Q: A tryptophan sits amid a stretch of hydrophobic helix surface on this target, a bacterial HTH arsR-type domain-containing protein. How does the 76-residue minibinder meet it?

Target sequence: MTVDSAQLAALGDTTRRRIFELIAERPRSVAEITRQVAVSQSAVSQHLKVLKSSRLVRAEPKGASNVYHIDPHGLGQMRAWLDRFWSKTLAAYKQAVETPPEERP

Starting binder sequence: SRELQRTISAYTKLFTKMVFGVLALMKNMRAFYAAGGKKRARLRKEAKRMIANLEKQYAHLNYYAAKIKKLKKELQ

This is the structural model for those sequences.
């Protein structure tokens, strides 16, 4: 419940997730990303703005355009969240689903 | 180095896949606690499979993390 919702919300949109995955493969420009998705360059730019504001990606100026990279800061925050989810929420849920069905009142 | 870069890329790709897997598991969790009967039993079985997959992924993620640390030390 105390997870930073900005990074999780940023990855809730299907297209935005695809864009993030493309950048995770290698750094890419807006034009390169646009060729790989079914939305306009304007829409890609808006998705990148959301990913950048949540610090999941960062822009590197290259001539007249930007190349987008994974941002280590946001990735580190997400890793800390994953580790907390693992030790607390996952452990509890695993125990709950491994409990025999006949236990409920 | 190229090996370090490839390992970082593999780590990042796996981590991204795990985040989506965790989001899917959280949706399953909400449904499981709201359900009863056959629906709850179905969601329980699904949850076991999702957890097992995430456990394998987490182990691999930690392996990549350790490899990255080792490779970074070798470059210093």
């Amino acid at each position: 419940m105390t997870v930073d919702s900005a990074q999780l919300a940023a990855l809730g949109d299907t297209t935005r997730r695809r864009i993030f995955e493309l950048i995770a493969e290698r750094p890419r420009s807006v034009a390169e990303i646009t060729r790989q998705v079914a939305v306009s360059q304007s829409a890609v730019s808006q998705h990148l703005k959301v990913l950048k504001s949540s610090r999941l990606v960062r822009a590197e100026p290259k001539g007249a355009s930007n190349v987008y990279h994974i941002d280590p800061h946001g990735l580190g925050q997400m890793r800390a969240w994953l580790d907390r989810f693992w030790s607390k929420t996952l452990a509890a849920y695993k125990q709950a689903v491994e409990t025999p069905p006949e236990e409920r009142p | 180095s190229r090996e370090l870069q490839r390992t970082i890329s593999a780590y990042t790709k796996l981590f991204t896949k795990m985040v989506f897997g965790v989001l899917a598991l959280m949706k399953n969790m909400r449904a499981f606690y709201a359900a009863g009967g056959k629906k709850r039993a179905r969601l329980r079985k699904e949850a076991k499979r999702m957890i097992a997959n995430l456990e394998k992924q987490y182990a691999h993620l930690n392996y990549y993390a350790a490899k990255i640390k080792k490779l970074k030390k070798e470059l210093q």

A: That residue, target Trp86, touches both binder helices. Helix 1 runs from target Phe20 and Leu75 to Tyr93, while helix 2 returns from Val97 to Arg79. All structures and outcomes here are computed predictions, not laboratory measurements.

Q: Call the best design so far the parent. In the first trial, does binding rise after changing binder Ala41 to Lys?

A: No, predicted binding stays flat. Neither side chain makes steady target contact from this helix 2 position, so the added charge seems to have no partner. The starting design remains the parent.

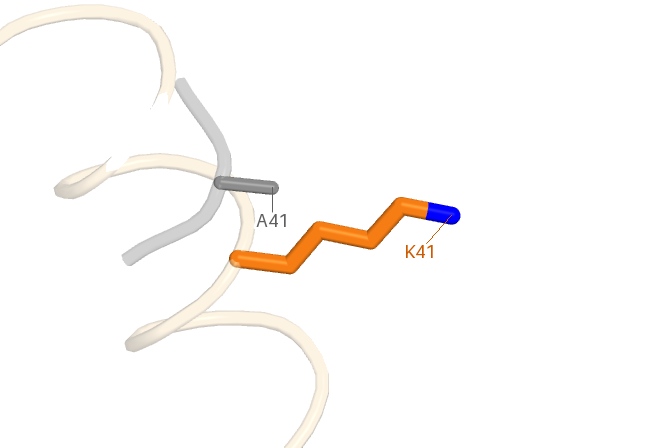
Binder Ala41 to Lys, with the old side chain gray and the new one orange; target residues, blue in close-ups, are too distant to appear here. Dashes in these pictures mark polar contacts in a single prediction; the text counts only contacts that most of the models share.

Q: How does Met29 to Asn alter the way the binder recognises the target?

A: Modelled recognition is about unchanged, and Met stays. On helix 1 it lies against target Thr89 and Tyr93, whereas the shorter, polar Asn keeps only Tyr93. Binder Asn28 and Phe32 also lose their hold on that tyrosine, which suggests a forgiving patch.

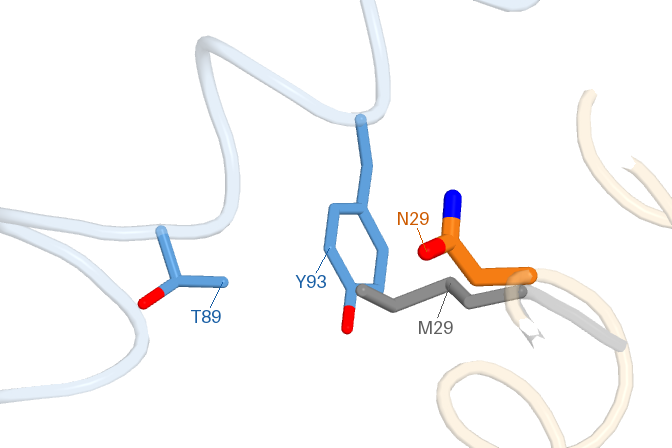
Binder Met29 to Asn, beside target Thr89 and Tyr93.

Q: Would Thr12 to Ile with Leu25 to Phe hurt how the binder sticks?

A: No, likely no real effect is the prediction, so the pair is not kept. Both sit on helix 1. Ile12 retains target Ala24 and adds Leu75, while Phe25 reaches target Phe85 and Leu90 besides Tyr93. Binder Asn28, Met29 and Phe32 lose contacts, possibly offsetting those gains.

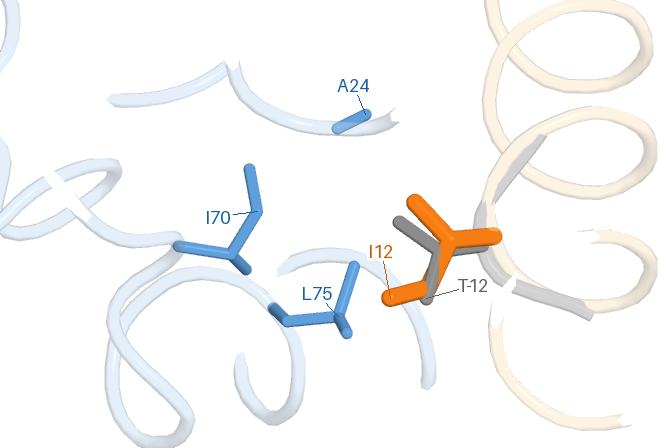
Binder Thr12 to Ile, with target Ala24, Ile70 and Leu75.

Q: Would the binder bind better or worse after Glu55 to Asp?

A: Neither, binding is expected to be similar, and Glu stays. The shorter acid on helix 2 gives up packing against target Trp86 and Lys94, but hydrogen-bonds to the former and preserves the salt bridge to the latter. Keeping the charge may be enough.

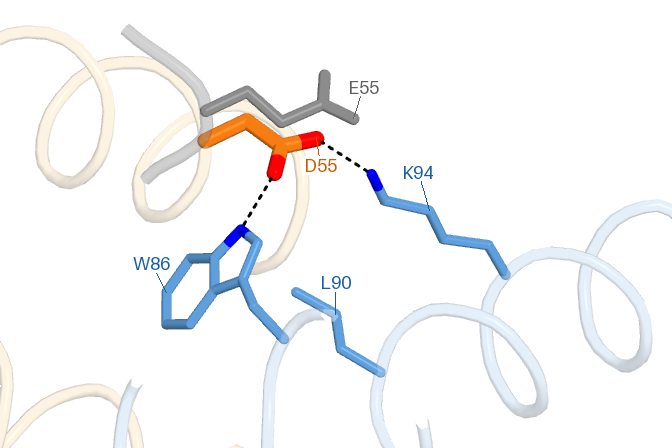
Binder Glu55 to Asp, near target Trp86, Leu90 and Lys94.

Q: Does Phe32 to Asn with Tyr33 to Arg leave binding intact?

A: Yes, essentially untouched in the prediction, so the parent stands. Both rings, late in helix 1, rest on target Tyr93, and binder Phe32 also meets target Val97. Their polar replacements make no lasting contact, which implies that this aromatic packing contributes little.

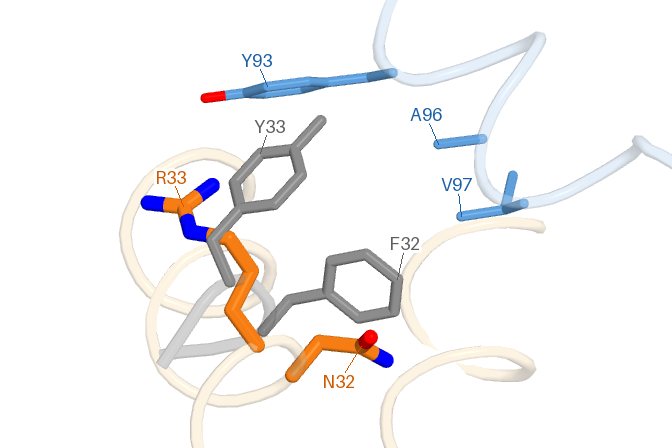
Binder Phe32 to Asn and Tyr33 to Arg, with target Tyr93, Ala96 and Val97.

Q: How does the variant with Thr12 to Ile and Val19 to Ala stack up against the parent?

A: Ahead of it on predicted binding, and it becomes the parent. Where Thr12 meets only target Ala24, Ile also reaches Phe20, Ile70 and Leu75, a hydrophobic cluster that plausibly suits a side chain without a hydroxyl. Further along helix 1, Ala19 gives up valine's contact with target Met78 and just grazes Leu8. Neither substitution appears alone, so the credit cannot be assigned.

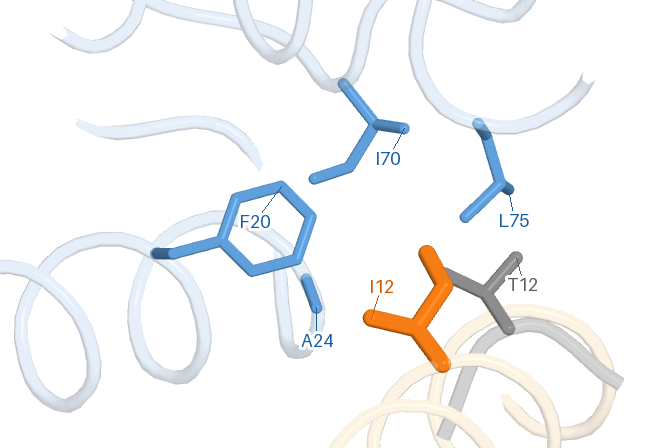
Binder Thr12 to Ile, among target Phe20, Ala24, Ile70 and Leu75.

Q: Does binding rise after Lys13 to Asn?

A: No, computed binding stays level, and Lys remains. From helix 1 it forms a salt bridge with target Glu25, whereas neutral Asn only brushes target Glu21 and Ala24. That ion pair seems dispensable, perhaps because water competes for both charges.

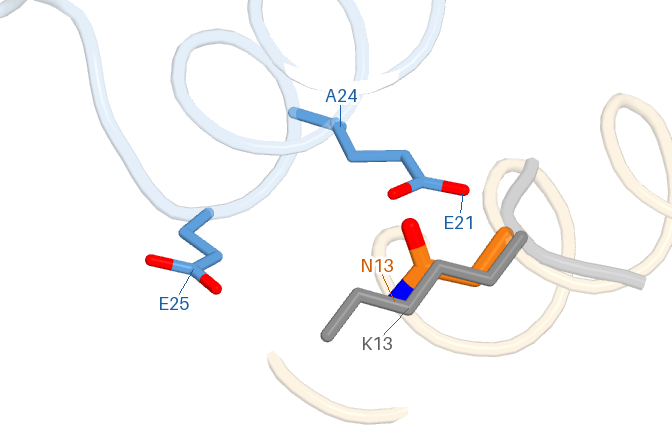
Binder Lys13 to Asn, near target Glu21, Ala24 and Glu25.

Q: How do Val22 to Met and Leu61 to Asp together alter recognition?

A: Predicted recognition worsens sharply, and both are dropped. Val22, midway along helix 1, touches target Trp81 and Phe85, and the longer Met adds Leu82 and Trp86. On helix 2, Asp61 replaces leucine's packing against target Arg79 with a salt bridge. Meanwhile binder Met18 loses target Trp86, and binder Tyr58 loses target Leu82. Met22 may crowd its neighbours, or Asp61 may pay dearly for shedding water; this trial cannot separate the two.

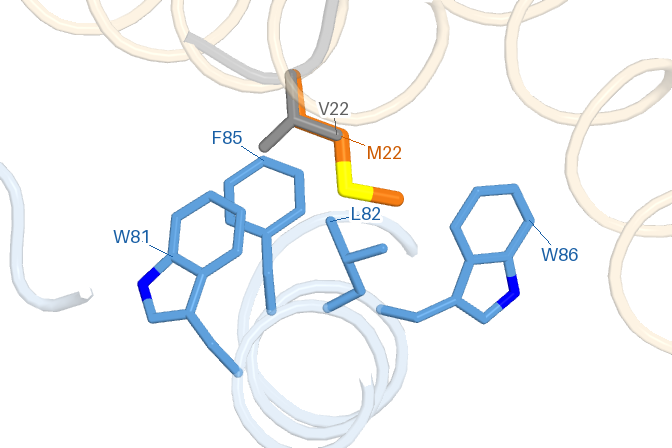
Binder Val22 to Met, with target Trp81, Leu82, Phe85 and Trp86.

Q: Would Ala52 to Lys hurt the binder's grip?

A: No, little effect is expected, and Ala stays. Neither residue at this helix 2 position engages the target steadily, which probably explains the indifference.

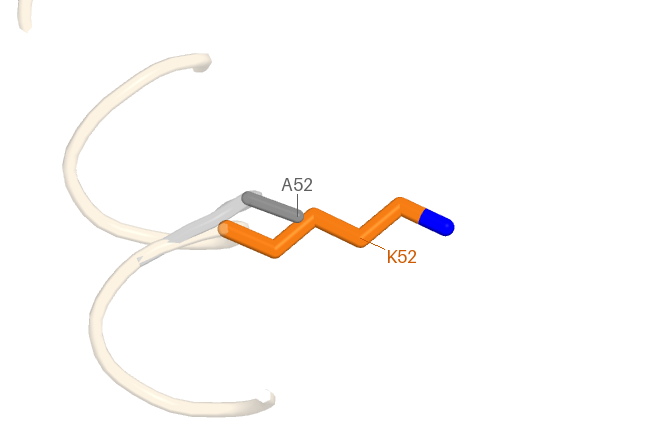
Binder Ala52 to Lys, with no target residue near enough to draw.

Q: Would binding be better or worse after Arg44 to Val?

A: Neither, it is modelled as similar, and Arg stays. From helix 2, Arg hydrogen-bonds to the target backbone at Ala96, Val97 and Thr99. Valine's side chain cannot do that, though it still leans on target Val97, so those bonds appear to add little.

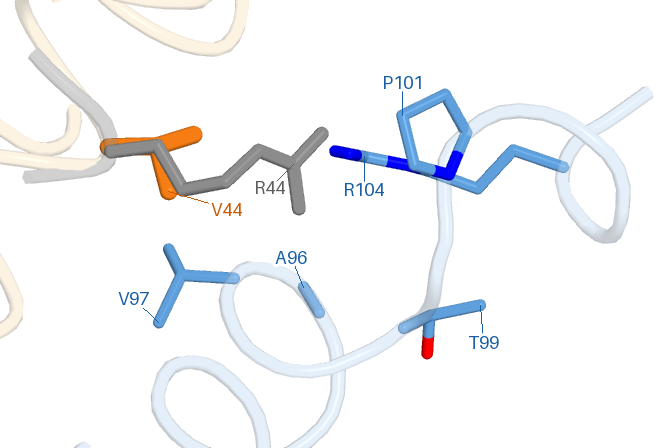
Binder Arg44 to Val, with target Ala96, Val97, Thr99, Pro101 and Arg104.

Q: Does Leu25 to Asn leave binding intact?

A: Yes, predicted binding hardly moves, and Leu stays. Leu rests against target Tyr93, which Asn scarcely reaches, and binder Asn28 loses its hydrogen bond to that ring. Again, looser contact with this tyrosine seems tolerated.

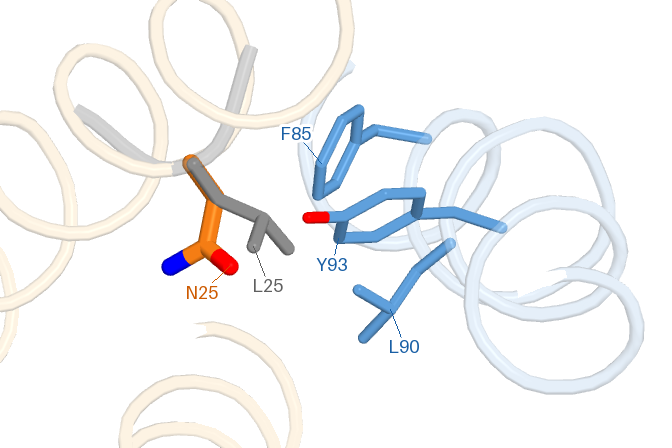
Binder Leu25 to Asn, near target Phe85, Leu90 and Tyr93.

Q: How does the Ala47 to Ser variant compare with the parent?

A: Roughly level in computed binding, so it is not kept. Ala, on helix 2, touches target Tyr93 and Val97. Ser loses the valine but hydrogen-bonds to the tyrosine, while binder Asn28 stops doing so, which may be an even trade.

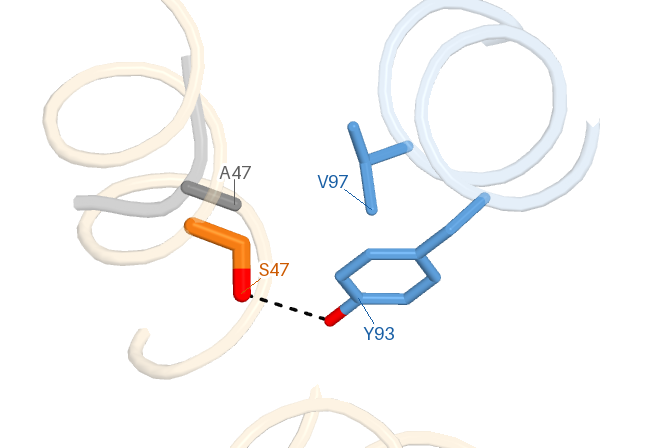
Binder Ala47 to Ser, beside target Tyr93 and Val97.

Q: Does binding rise after Thr16 to Arg with Tyr33 to Ser?

A: No, it is predicted to fall, and the parent stands. Thr16, on helix 1, lies against target Arg17; Arg meets target Leu11 instead, and Ser33 lets go of target Tyr93. Binder Ile12 also loses target Ala24, and binder Lys13 its salt bridge. Since losing Tyr33 is tolerated in an earlier pair, a positive charge near target Arg17 is the likelier cause, though it is not isolated.

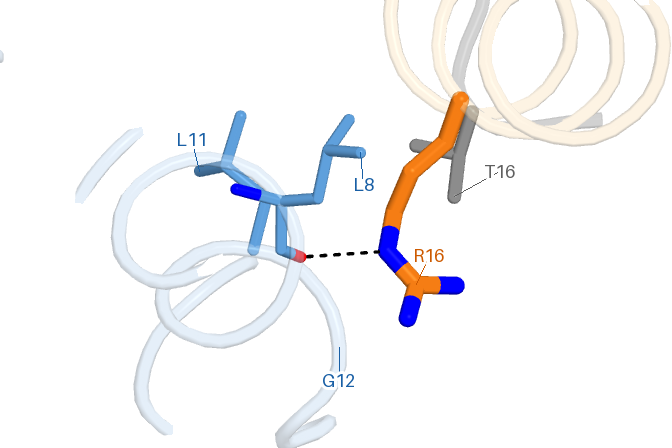
Binder Thr16 to Arg, with the old binder laid onto the new pose, near target Leu8, Leu11 and Gly12.

Q: How does Met18 to Thr alter recognition?

A: Modelled recognition improves, and this becomes the parent. Met, on helix 1, spans target Leu82 and Trp86, while Thr keeps only Leu82. Binder Leu23, Leu25 and Ile51 gain target Trp81, Phe85 and Leu90 respectively, although binder Thr16 and Leu61 lose target Arg17 and Arg79. A smaller side chain may let the helices settle more comfortably.

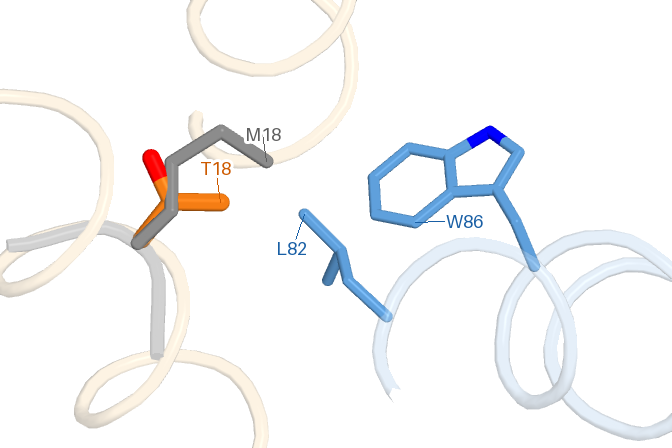
Binder Met18 to Thr, beside target Leu82 and Trp86.

Q: Would Leu54 to Ile hurt how the binder sticks?

A: Yes, it is predicted to hurt, so Leu stays. Both isomers touch target Trp86 from helix 2, and binder Arg44 even gains target Pro101, so the contacts do not explain the drop. Isoleucine's branch near the backbone may suit the helix or the ring less well.

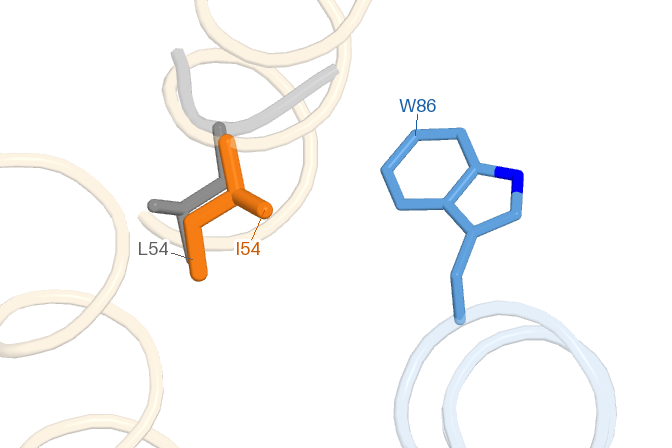
Binder Leu54 to Ile, next to target Trp86.

Q: Would the binder bind better or worse after Thr16 to Leu?

A: Better, by prediction, and Leu is carried forward. In this parent Thr touches target Phe20; Leu keeps that and extends to Glu21. Binder Gln5 gains a hydrogen bond to the backbone of target Glu25, and binder Met29 reaches target Phe85. Leucine plausibly covers the target's Phe20 more fully, and it generally favors helices more than threonine does.

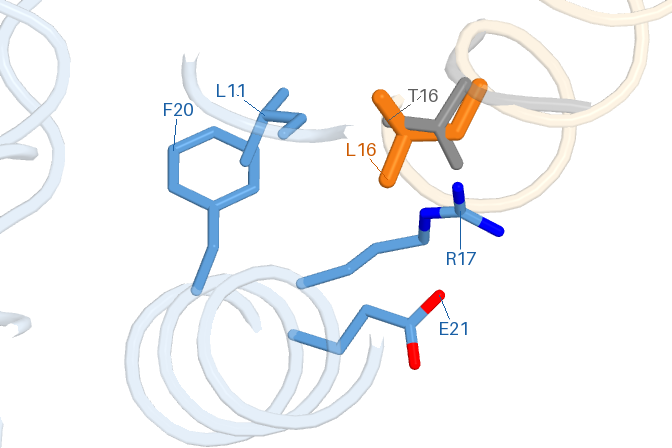
Binder Thr16 to Leu, with target Leu11, Arg17, Phe20 and Glu21.

Q: Does Gln5 to Arg with Glu74 to Ala leave binding intact?

A: Yes, computed binding is much the same, and neither is kept. Gln5, early in helix 1, hydrogen-bonds to the backbone of target Ala24 and Glu25, whereas Arg lies against target Arg26. Binder position 74, late in helix 2, has no stable contact either way. Both ends seem permissive.

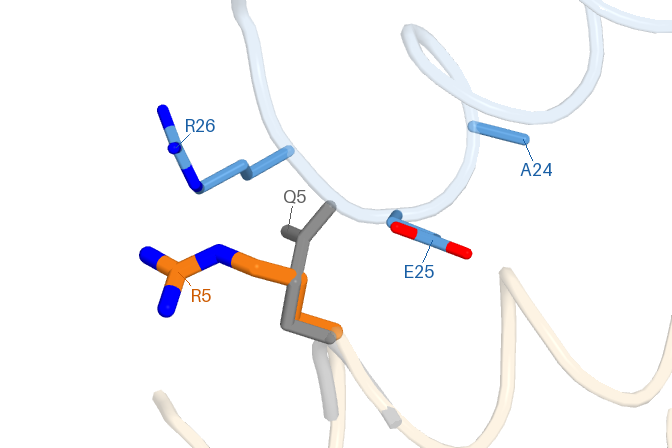
Binder Gln5 to Arg, near target Ala24, Glu25 and Arg26.

Q: How does the variant with Ile12 to Phe and Arg40 to Ile stack up?

A: Far behind the parent in predicted binding, so it is set aside. Phe12 keeps target Ala24, Ile70 and Leu75 but loses Phe20, and binder Tyr11 comes off target Leu75. On helix 2, Arg40 has no steady partner and Ile merely skims target Arg104. A rigid ring fitting poorly at position 12 is a reasonable inference, but Ile40 may contribute.

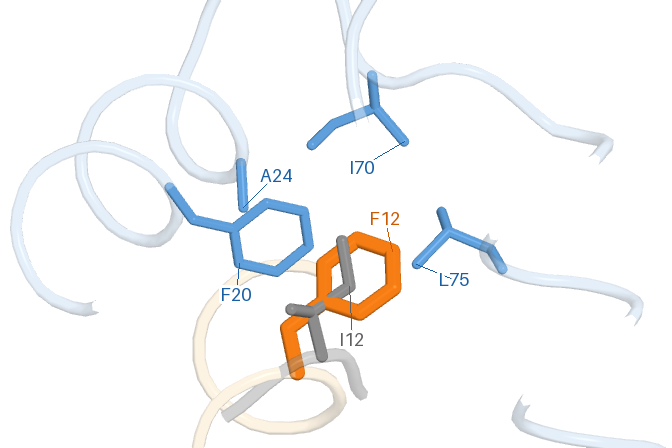
Binder Ile12 to Phe, among target Phe20, Ala24, Ile70 and Leu75.

Q: Does binding rise after Lys48 to Arg with Tyr58 to Ile?

A: No, modelled binding falls steeply, and the parent stands. Both sit on helix 2. Tyr58 covers target Leu82 and Trp86 and hydrogen-bonds to Asp83; Ile, lacking both ring and hydroxyl, keeps only Trp86. Arg48 loses target Glu98 but retains Val97 and bonds to its backbone. Binder Leu25 and Met29 also leave target Phe85. Losing the tyrosine looks the likelier cause, though the pair leaves that open.

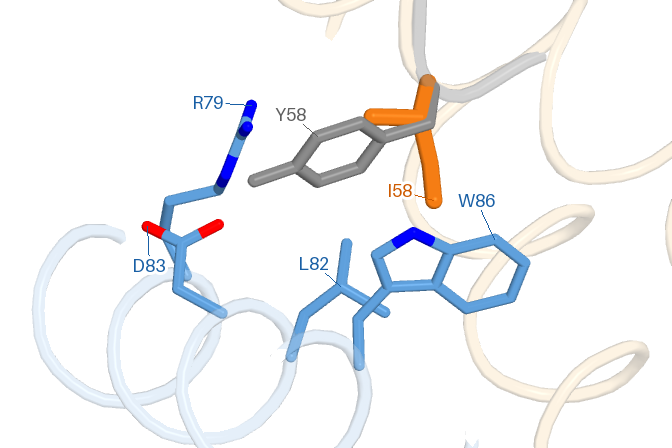
Binder Tyr58 to Ile, with target Arg79, Leu82, Asp83 and Trp86.

Q: Which design ranks best overall?

A: The one carrying Thr12 to Ile, Thr16 to Leu, Met18 to Thr and Val19 to Ala. It is predicted to bind far better than the start, and its interface is modelled with confidence.

Final binder sequence: SRELQRTISAYIKLFLKTAFGVLALMKNMRAFYAAGGKKRARLRKEAKRMIANLEKQYAHLNYYAAKIKKLKKELQ

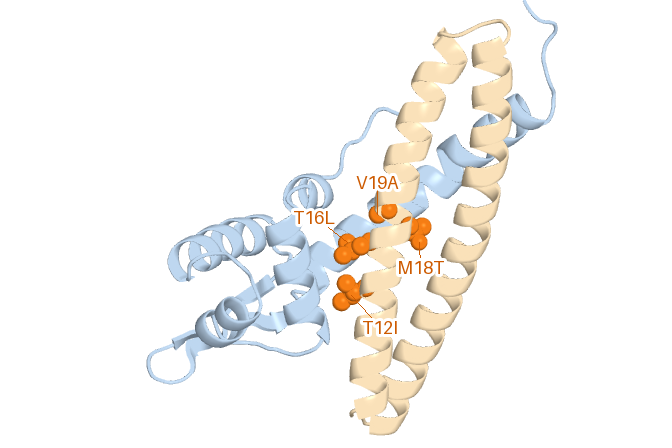
The whole final complex, with the target pale blue, the binder pale orange and the side chains that differ from the start as orange spheres.

Q: So what does this target want from a binder?

A: The predictions favor medium-sized aliphatic side chains around target Phe20: Leu at binder position 16 and, less certainly, Ile at 12. They favor compact residues in the middle of helix 1, with Thr18 against target Leu82, Ala19 by target Leu8 and Val22 against target Trp81 and Phe85. On helix 2, they favor Leu54 and Tyr58 over target Trp86, with the tyrosine's hydroxyl reaching target Asp83. The evidence is cleanest at binder positions 16, 18 and 54, where single substitutions shift the outcome.

They disfavor Ile at binder position 54 and, from paired substitutions only, caution against Phe12, Arg16, Met22, Ile58 and Asp61. Contacts around target Tyr93 and Val97 tolerate considerable change, and adding lysines away from the interface does little. Overall, the predictions reward hydrophobic side chains sized to fit the surface from target Phe20 to Trp86, more than extra bulk or peripheral polar bonds.